A minibinder against a YVTN family beta-propeller protein

The surface we looked at was a stretch of beta strands and adjoining loops near the start of the target's chain, offering both backbone for hydrogen bonding and nonpolar side chains to cover. The target was a YVTN family beta-propeller domain-containing protein from a Candidatus Rokubacteria bacterium, possibly just one domain of it. Every structure and binding effect you will meet here was predicted by computer, and none was measured at the bench.

Target sequence: MWVQTADANTNVVLDASDLAVLSTQPTGKQPVTNAWTRDRRYAVVTNGQDTFAQIFDARTFKEVKRLTIGQGGSNIGFSRDGKTAFIAVRGTNDVAVIDIEKLALASRIRAGTEPQGLIVR

Starting binder, 65 residues: RPLLEIFSSGDQVTFRARTEKLKKRVLEFAEKFGLKLIKIDPERDELTFAIPKNVRINIVVEYRR

This is the structural model for those sequences.
Amino acid sequence: MWVQTADANTNVVLDASDLAVLSTQPTGKQPVTNAWTRDRRYAVVTNGQDTFAQIFDARTFKEVKRLTIGQGGSNIGFSRDGKTAFIAVRGTNDVAVIDIEKLALASRIRAGTEPQGLIVR
Amino acid sequence: RPLLEIFSSGDQVTFRARTEKLKKRVLEFAEKFGLKLIKIDPERDELTFAIPKNVRINIVVEYRR
């Protein structure tokens, strides 16, 4: 179980079976979404008042990547095969496309493109 | 079968804690994060809390090793 506090800009990881604190990690400003990759290797955090998303190792709880996606990252979706993440970005009014294997920004889908439905479910 | 179950909906979270030890841990968790107790259901062993607007709780199903 992951708990985020927007005023503290932190991510607290707890064991859902007994609520023991496993880790506390800094985030960017105003964390919005925390989602696990389908293979459970990573957690992706979007920061709604910052320009980057953070990727944490789900086993060690350490930040392994910080990706500049633009101002106001919000909702996160994943492709069916789990190899791609989609992050809605309010400031640029588009979708950042993340390669999960490489932990890198792969492309963008501009506003007015149909695939917005791939992120909102 | 699970001794602790966690359900969230909107600005509320409910804990079903089957033991007194787990109920105590739920109350300590709620105090730590400023959750306000709004409902007790002793027949279901449930405690329901309001989540303050400066707190976000994301519950991810995690497989045990």
């Amino acid at each position: 179980m992951w708990v985020q506090t927007a005023d503290a800009n932190t991510n607290v990881v707890l064991d859902a079976s007994d609520l023991a604190v496993l880790s506390t990690q800094p985030t960017g400003k105003q964390p919005v979404t925390n989602a696990w990759t389908r293979d459970r290797r990573y957690a992706v955090v979007t920061n709604g008042q910052d320009t980057f998303a953070q990727i944490f190792d789900a086993r060690t709880f350490k930040e392994v990547k910080r990706l500049t996606i633009g101002q106001g990252g919000s909702n996160i979706g994943f492709s069916r095969d789990g190899k791609t993440a989609f992050i809605a970005v309010r400031g640029t009014n588009d979708v950042a496309v993340i390669d999960i294997e490489k932990l890198a920004l792969a492309s963008r889908i501009r506003a007015g493109t149909e695939p917005q439905g791939l992120i909102v479910r | 079968r699970p001794l602790l179950e966690i359900f969230s909906s909107g600005d509320q979270v409910t804990f079903r804690a089957r033991t007194e030890k787990l109920k105590k841990r739920v109350l300590e968790f709620a105090e730590k994060f400023g959750l306000k107790l709004i409902k007790i259901d002793p027949e279901r062993d449930e405690l329901t809390f309001a989540i303050p607007k400066n707190v976000r709780i994301n519950i991810v199903v995690e497989y045990r090793r």

At the outset, the binder's fifth strand ran alongside target W2 to A6, while its first helix and first two strands covered the region around target M1, V3 and L19. A script chose the mutations, always in the binder, and each variant was compared with the baseline, the best design up to then.

1. In terms of predicted binding, V55F with R56E made the binder inferior to the baseline. Both sat in the fifth strand, where V55 had grazed target V3, Q4 and T5, and R56 had hydrogen-bonded to the backbone of target Q4 and V32. The variant could not be placed reliably on the target. Added bulk or the reversed charge may have disturbed the strand pairing, and we kept neither.

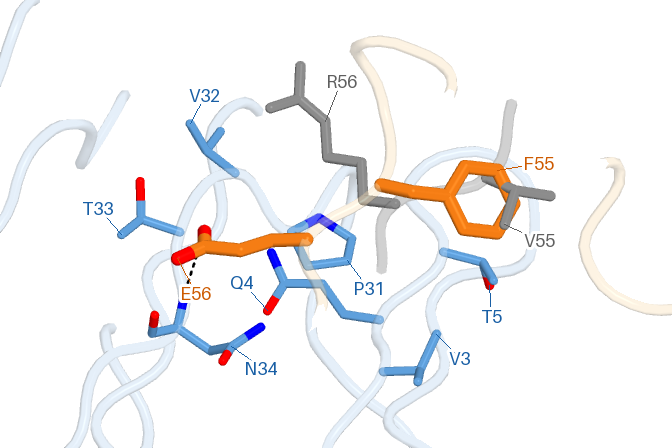
V55F and R56E near target V3, Q4, T5 and V32, with old side chains gray, new ones orange and target residues blue. Dashes in these pictures mark polar contacts in a single prediction; the text goes by what most predictions agree on, which may be fewer bonds.

2. The F29V and V60P variant was expected to bind more tightly than the baseline. In the helix, F29 had reached target M1, V3, L14 and L19, whereas valine touched only L19. Loop position 60 stayed against target W36. Binder F15 gained target M1, and binder R25 moved its hydrogen bond from the backbone of target D18 to that of L19, though binder V61 lost its bond to target R40. Perhaps the smaller side chain let the helix settle, or proline steadied the loop. Both were carried forward.

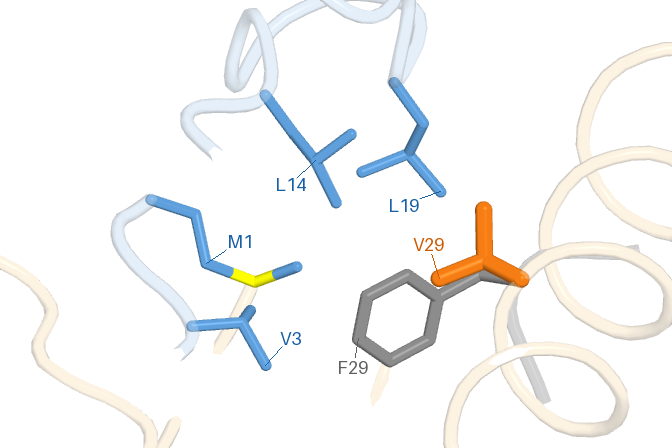
F29V beside target M1, V3, L14 and L19.

3. It seemed that F33K with E62V left predicted affinity far lower. Helix residue F33 had covered target V3, T5 and V12, and loop residue E62 had formed a salt bridge with target R40. No trustworthy complex emerged. A charge on a largely nonpolar patch and a lost ion pair were both plausible causes, and the baseline stood.

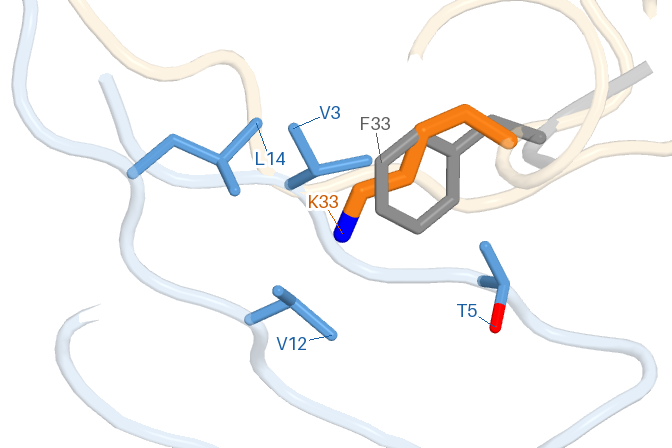
F33K beside target V3, T5, V12 and L14, with the variant laid onto the earlier design's pose.

4. The F33L and I57R variant showed far weaker predicted binding than the baseline. Again the binder's position was uncertain. Leucine kept position 33 nonpolar, though smaller, while arginine replaced a strand isoleucine that had rested on target M1 and V3. Burying a charge there was probably costly, but we could not separate the two mutations.

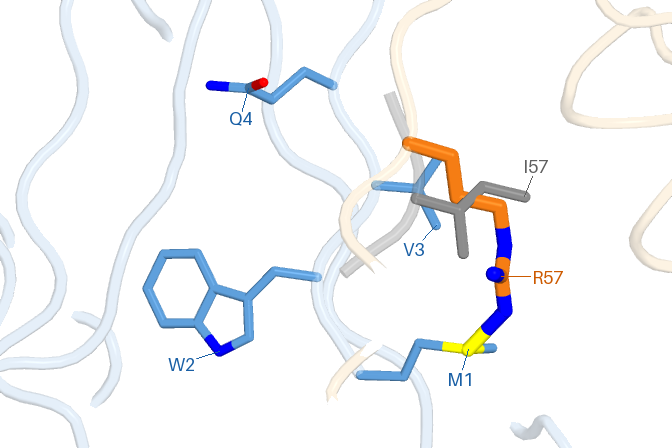
I57R beside target M1, W2, V3 and Q4.

5. Next came N58F in the fifth strand: likely a better binder than the baseline, by prediction. The asparagine had paired with the backbone of target W2, hydrogen-bonded to target N34, and touched both N34 and W36. Phenylalanine kept the backbone pairing, gave up the bond to N34, and spread across target Q4, T33, N34 and W36. Covering this shelf apparently outweighed the polar bond, and N58F joined the baseline.

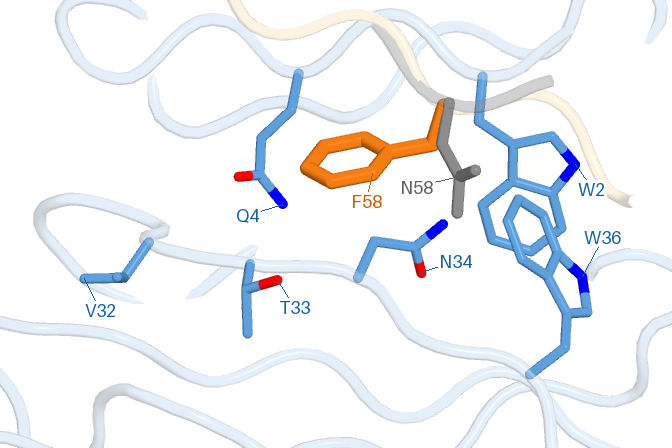
N58F among target W2, Q4, T33, N34 and W36.

6. Given K32R and R56K, the variant was expected to surpass the baseline in binding. Helix position 32 went from having no lasting contact to brushing target V12 and V21. K56 preserved the hydrogen bonds to the backbone of target Q4 and V32, but no longer lay against V32. Both swaps conserved charge, and these small shifts did not explain the gain. We kept both.

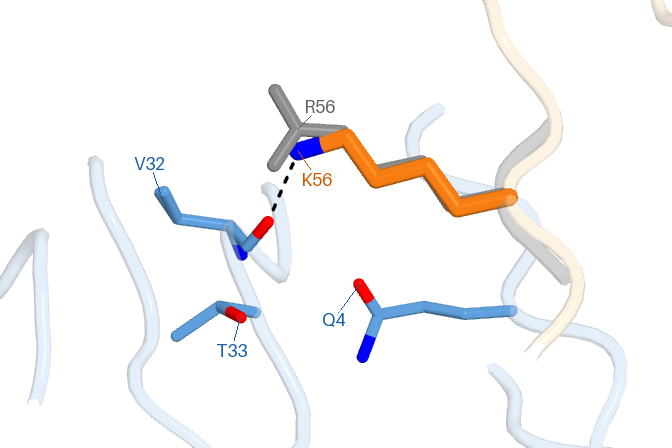
R56K beside target Q4, V32 and T33.

7. For modelled binding, F15W with R25P made the binder far inferior to the baseline. In the second strand, tryptophan still touched target M1 and L19, but proline in the helix lost arginine's hydrogen bond to the backbone of L19. Binder I6 and L22 also let go of target A16 and D18, respectively. Proline may have distorted the helix, or the larger ring may have wedged the surfaces apart.

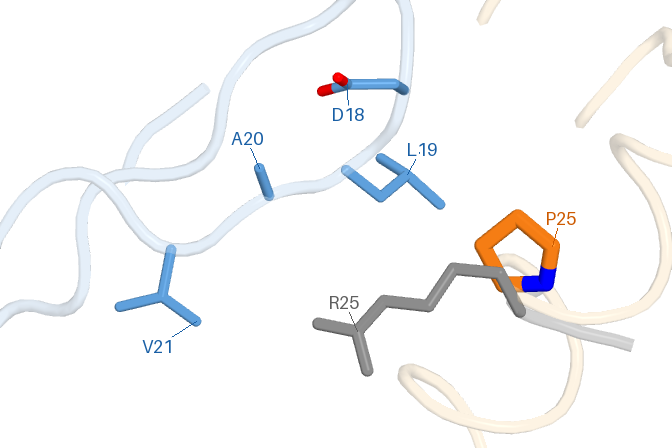
R25P beside target D18, L19, A20 and V21.

8. The I59L and Y63T variant was predicted to bind more tightly than the baseline. Both lay in the binder's tail. Leucine sat against target M1 as isoleucine had, and threonine gave up tyrosine's glancing contact with target D39 and R40. The contacts offered no clear reason for the improvement, and this became the new baseline.

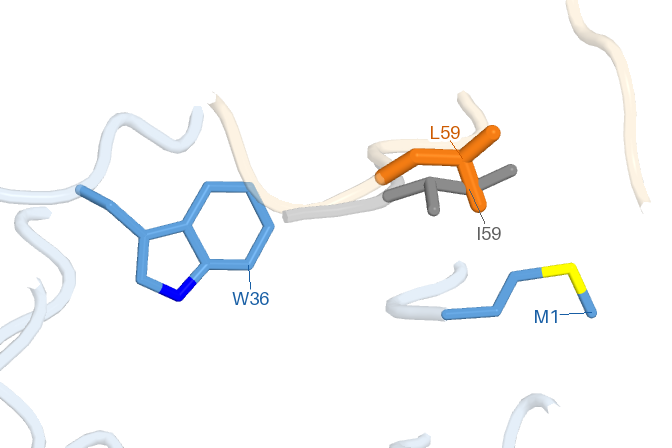
I59L beside target M1 and W36.

9. V26A with R65N appeared to leave computed affinity lower. Helix position 26 only skimmed target L19 either way, and the terminal residue held no persistent contact. Alanine might have loosened the binder's own core, or the lost charge might have mattered, but the interface gave no answer.

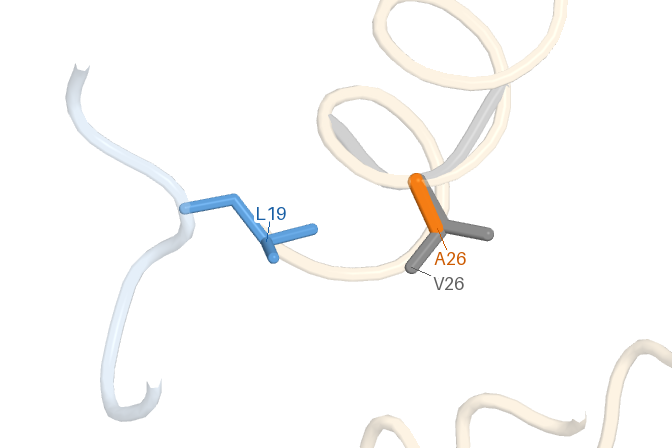
V26A beside target L19.

10. The L59F variant showed predicted binding on par with the baseline. The ring leaned on target M1 just as leucine had. This loop position seemed to have room for different nonpolar shapes without rewarding extra size, so leucine stayed.

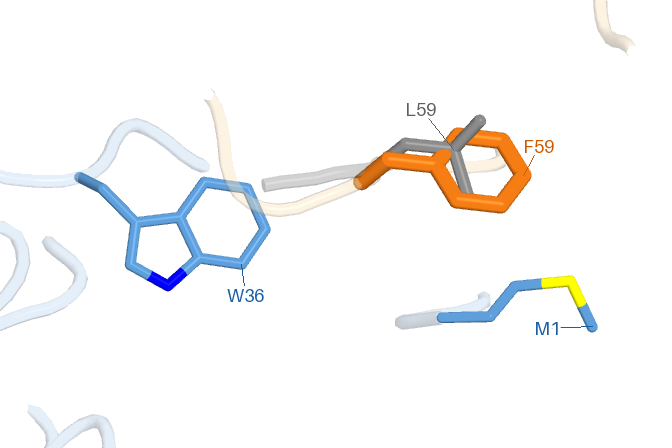
L59F beside target M1 and W36.

11. Then L4Y with R25K: in the prediction, a far poorer binder than the baseline. In the first strand, L4 had rested on target S17, D18 and L19. Tyrosine extended this to A16 and hydrogen-bonded to the backbone of that loop, while K25 lost arginine's bond to the backbone of target L19. Notice that the added contacts did not rescue the variant. Burying a hydroxyl or losing the arginine may have cost more than they returned.

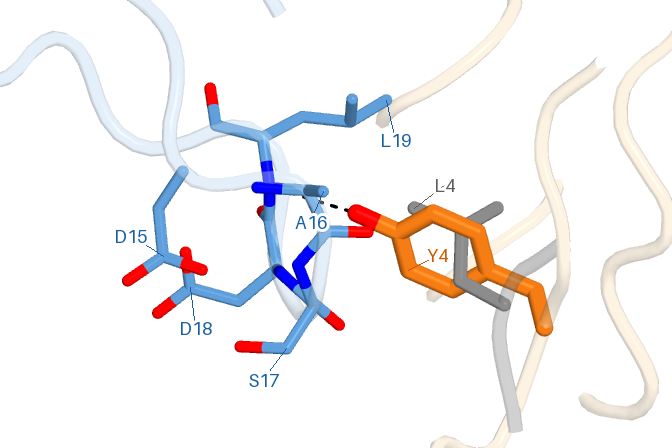
L4Y beside target A16, S17, D18 and L19.

12. Given K56F, the variant was expected to fall far short of the baseline in binding. The strand still paired with target Q4, but the ring merely lay against target V32, where lysine had hydrogen-bonded to the backbone. This lone mutation suggested that position 56 needed a long, positively charged hydrogen-bond donor, which both arginine and lysine had supplied and the earlier glutamate had not.

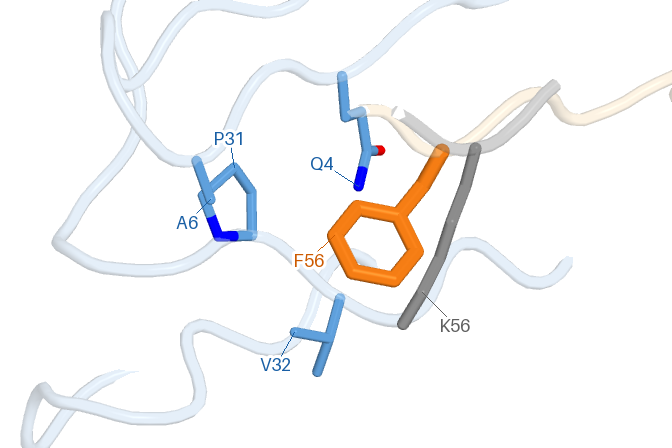
K56F beside target Q4, A6, P31 and V32.

13. In predicted binding, R64N with R65N made the binder inferior to the baseline. Neither tail position engaged the target consistently, before or after, so contacts could not account for this. Removing positive charge might have acted at a distance, but that remained a guess.

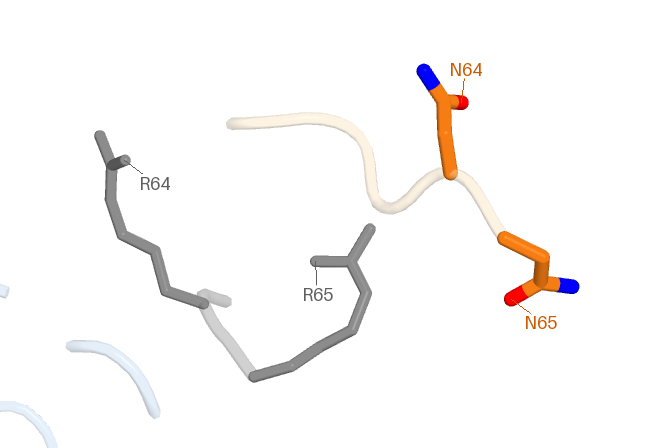
R64N and R65N, with the old binder laid onto the new pose and no target residue close enough to be drawn.

14. The V55A and P60A variant was expected to bind far less tightly than the baseline. A55 still skimmed target Q4 and T5 but no longer reached V3, and A60 remained against target W36. The contact changes were modest for so large a drop. Valine favors strands and proline restrains loops, so the alanines may have left this segment too flexible.

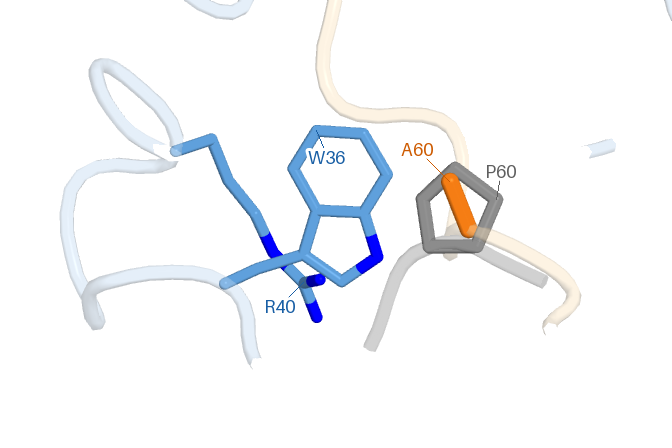
P60A beside target W36 and R40.

15. F58A, it seemed, left predicted affinity far lower. Alanine kept the backbone pairing with target W2 and still touched N34 and W36, but lost Q4 and T33. Binder V29 also lost a contact it had acquired with target L14, and binder K56 lost its bond to target V32. Together with N58F, this argued that the ring both covered the shelf and helped seat its neighbors.

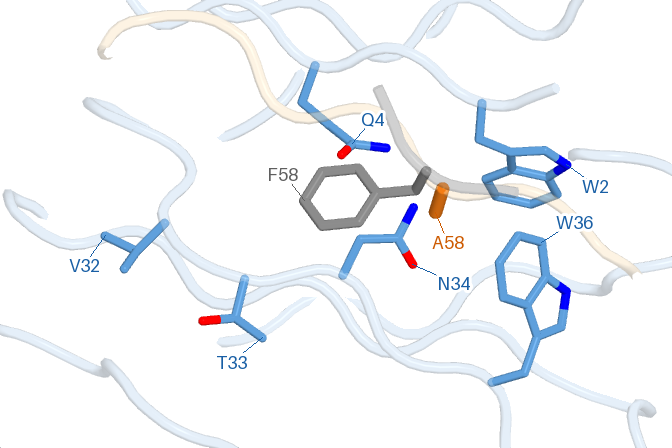
F58A among target W2, Q4, T33, N34 and W36.

16. The L4Y and F15Y variant showed far weaker computed binding than the baseline. This time Y4 touched only target A16 and S17. Y15 hydrogen-bonded to the backbone of target A16 and kept L19 but lost M1, and binder V29 slipped off target L14. The hydroxyls may have pulled these side chains out of a snug nonpolar cluster.

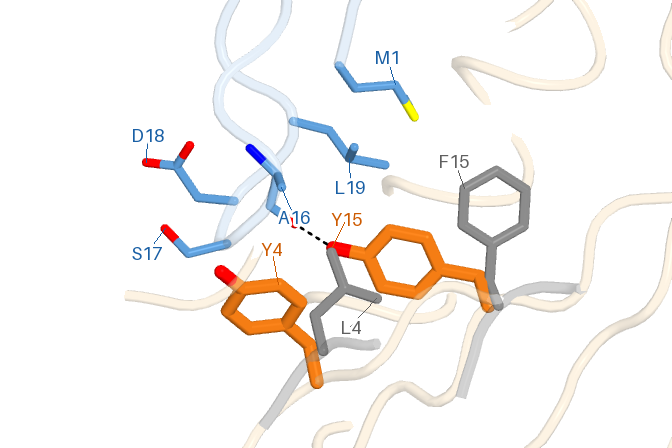
L4Y and F15Y beside target M1, A16, S17, D18 and L19.

17. Now F15V alone: predicted to be a poorer binder than the baseline. Phenylalanine had spanned target M1 and L19, whereas valine held on to neither, and binder V29 again lost target L14. Valine was presumably too short to fill the space between them.

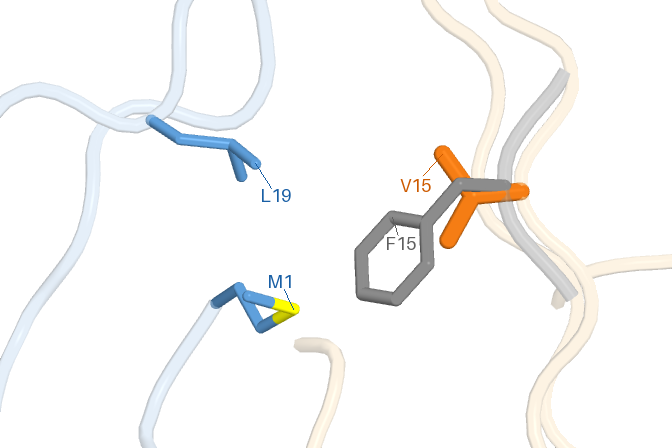
F15V beside target M1 and L19.

18. Given L4Y and F58P, the variant was expected to fall far short of the baseline in binding. It had no dependable placement on the target. Proline removed both the ring that had covered target Q4, T33, N34 and W36 and the backbone NH available for pairing with target W2. That was a plausible cause, though tyrosine in place of the leucine on target S17 to L19 may have contributed.

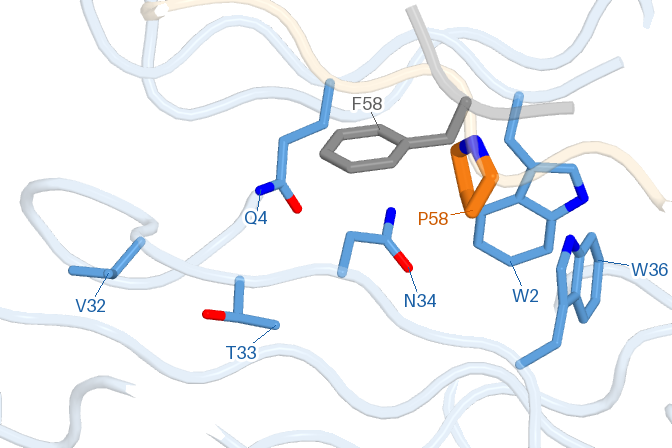
F58P among target W2, Q4, T33, N34 and W36.

So the best design was variant 8, carrying F29V, K32R, R56K, N58F, I59L, V60P and Y63T. It was predicted to bind far better than the starting binder, and its interface was modelled with confidence.

Final binder: RPLLEIFSSGDQVTFRARTEKLKKRVLEVAERFGLKLIKIDPERDELTFAIPKNVKIFLPVETRR

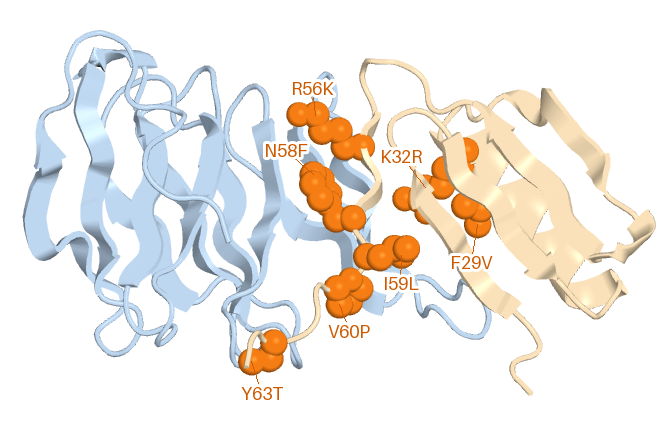
The whole final complex, with the target pale blue, the binder pale orange and the side chains that differ from the start as orange spheres.

What, then, did this target want? The predictions favored a binder strand whose residues 54, 56 and 58 paired with the backbone of target A6, Q4 and W2. The clearest side-chain preferences were phenylalanine at binder 58, over target Q4, T33, N34 and W36, and a basic donor such as lysine at binder 56, reaching the backbone of target V32.

Around target M1, V3, V12, L14 and L19, the predictions favored nonpolar cover: phenylalanine at binder 15 and leucine or phenylalanine at 59. The best design also used binder L4, V29, F33 and I57 there, with R25 bonding to the backbone of target L19 and P60 against target W36, although those positions were only ever changed in pairs.

The predictions argued against shrinking binder 15 or 58 and against an aromatic ring at 56. Less certainly, they discouraged tyrosine at 4, charges at 33 or 57, proline at 25 or 58, and stripping the tail of its arginines. Throughout, extra contacts alone were no guarantee of better predicted binding.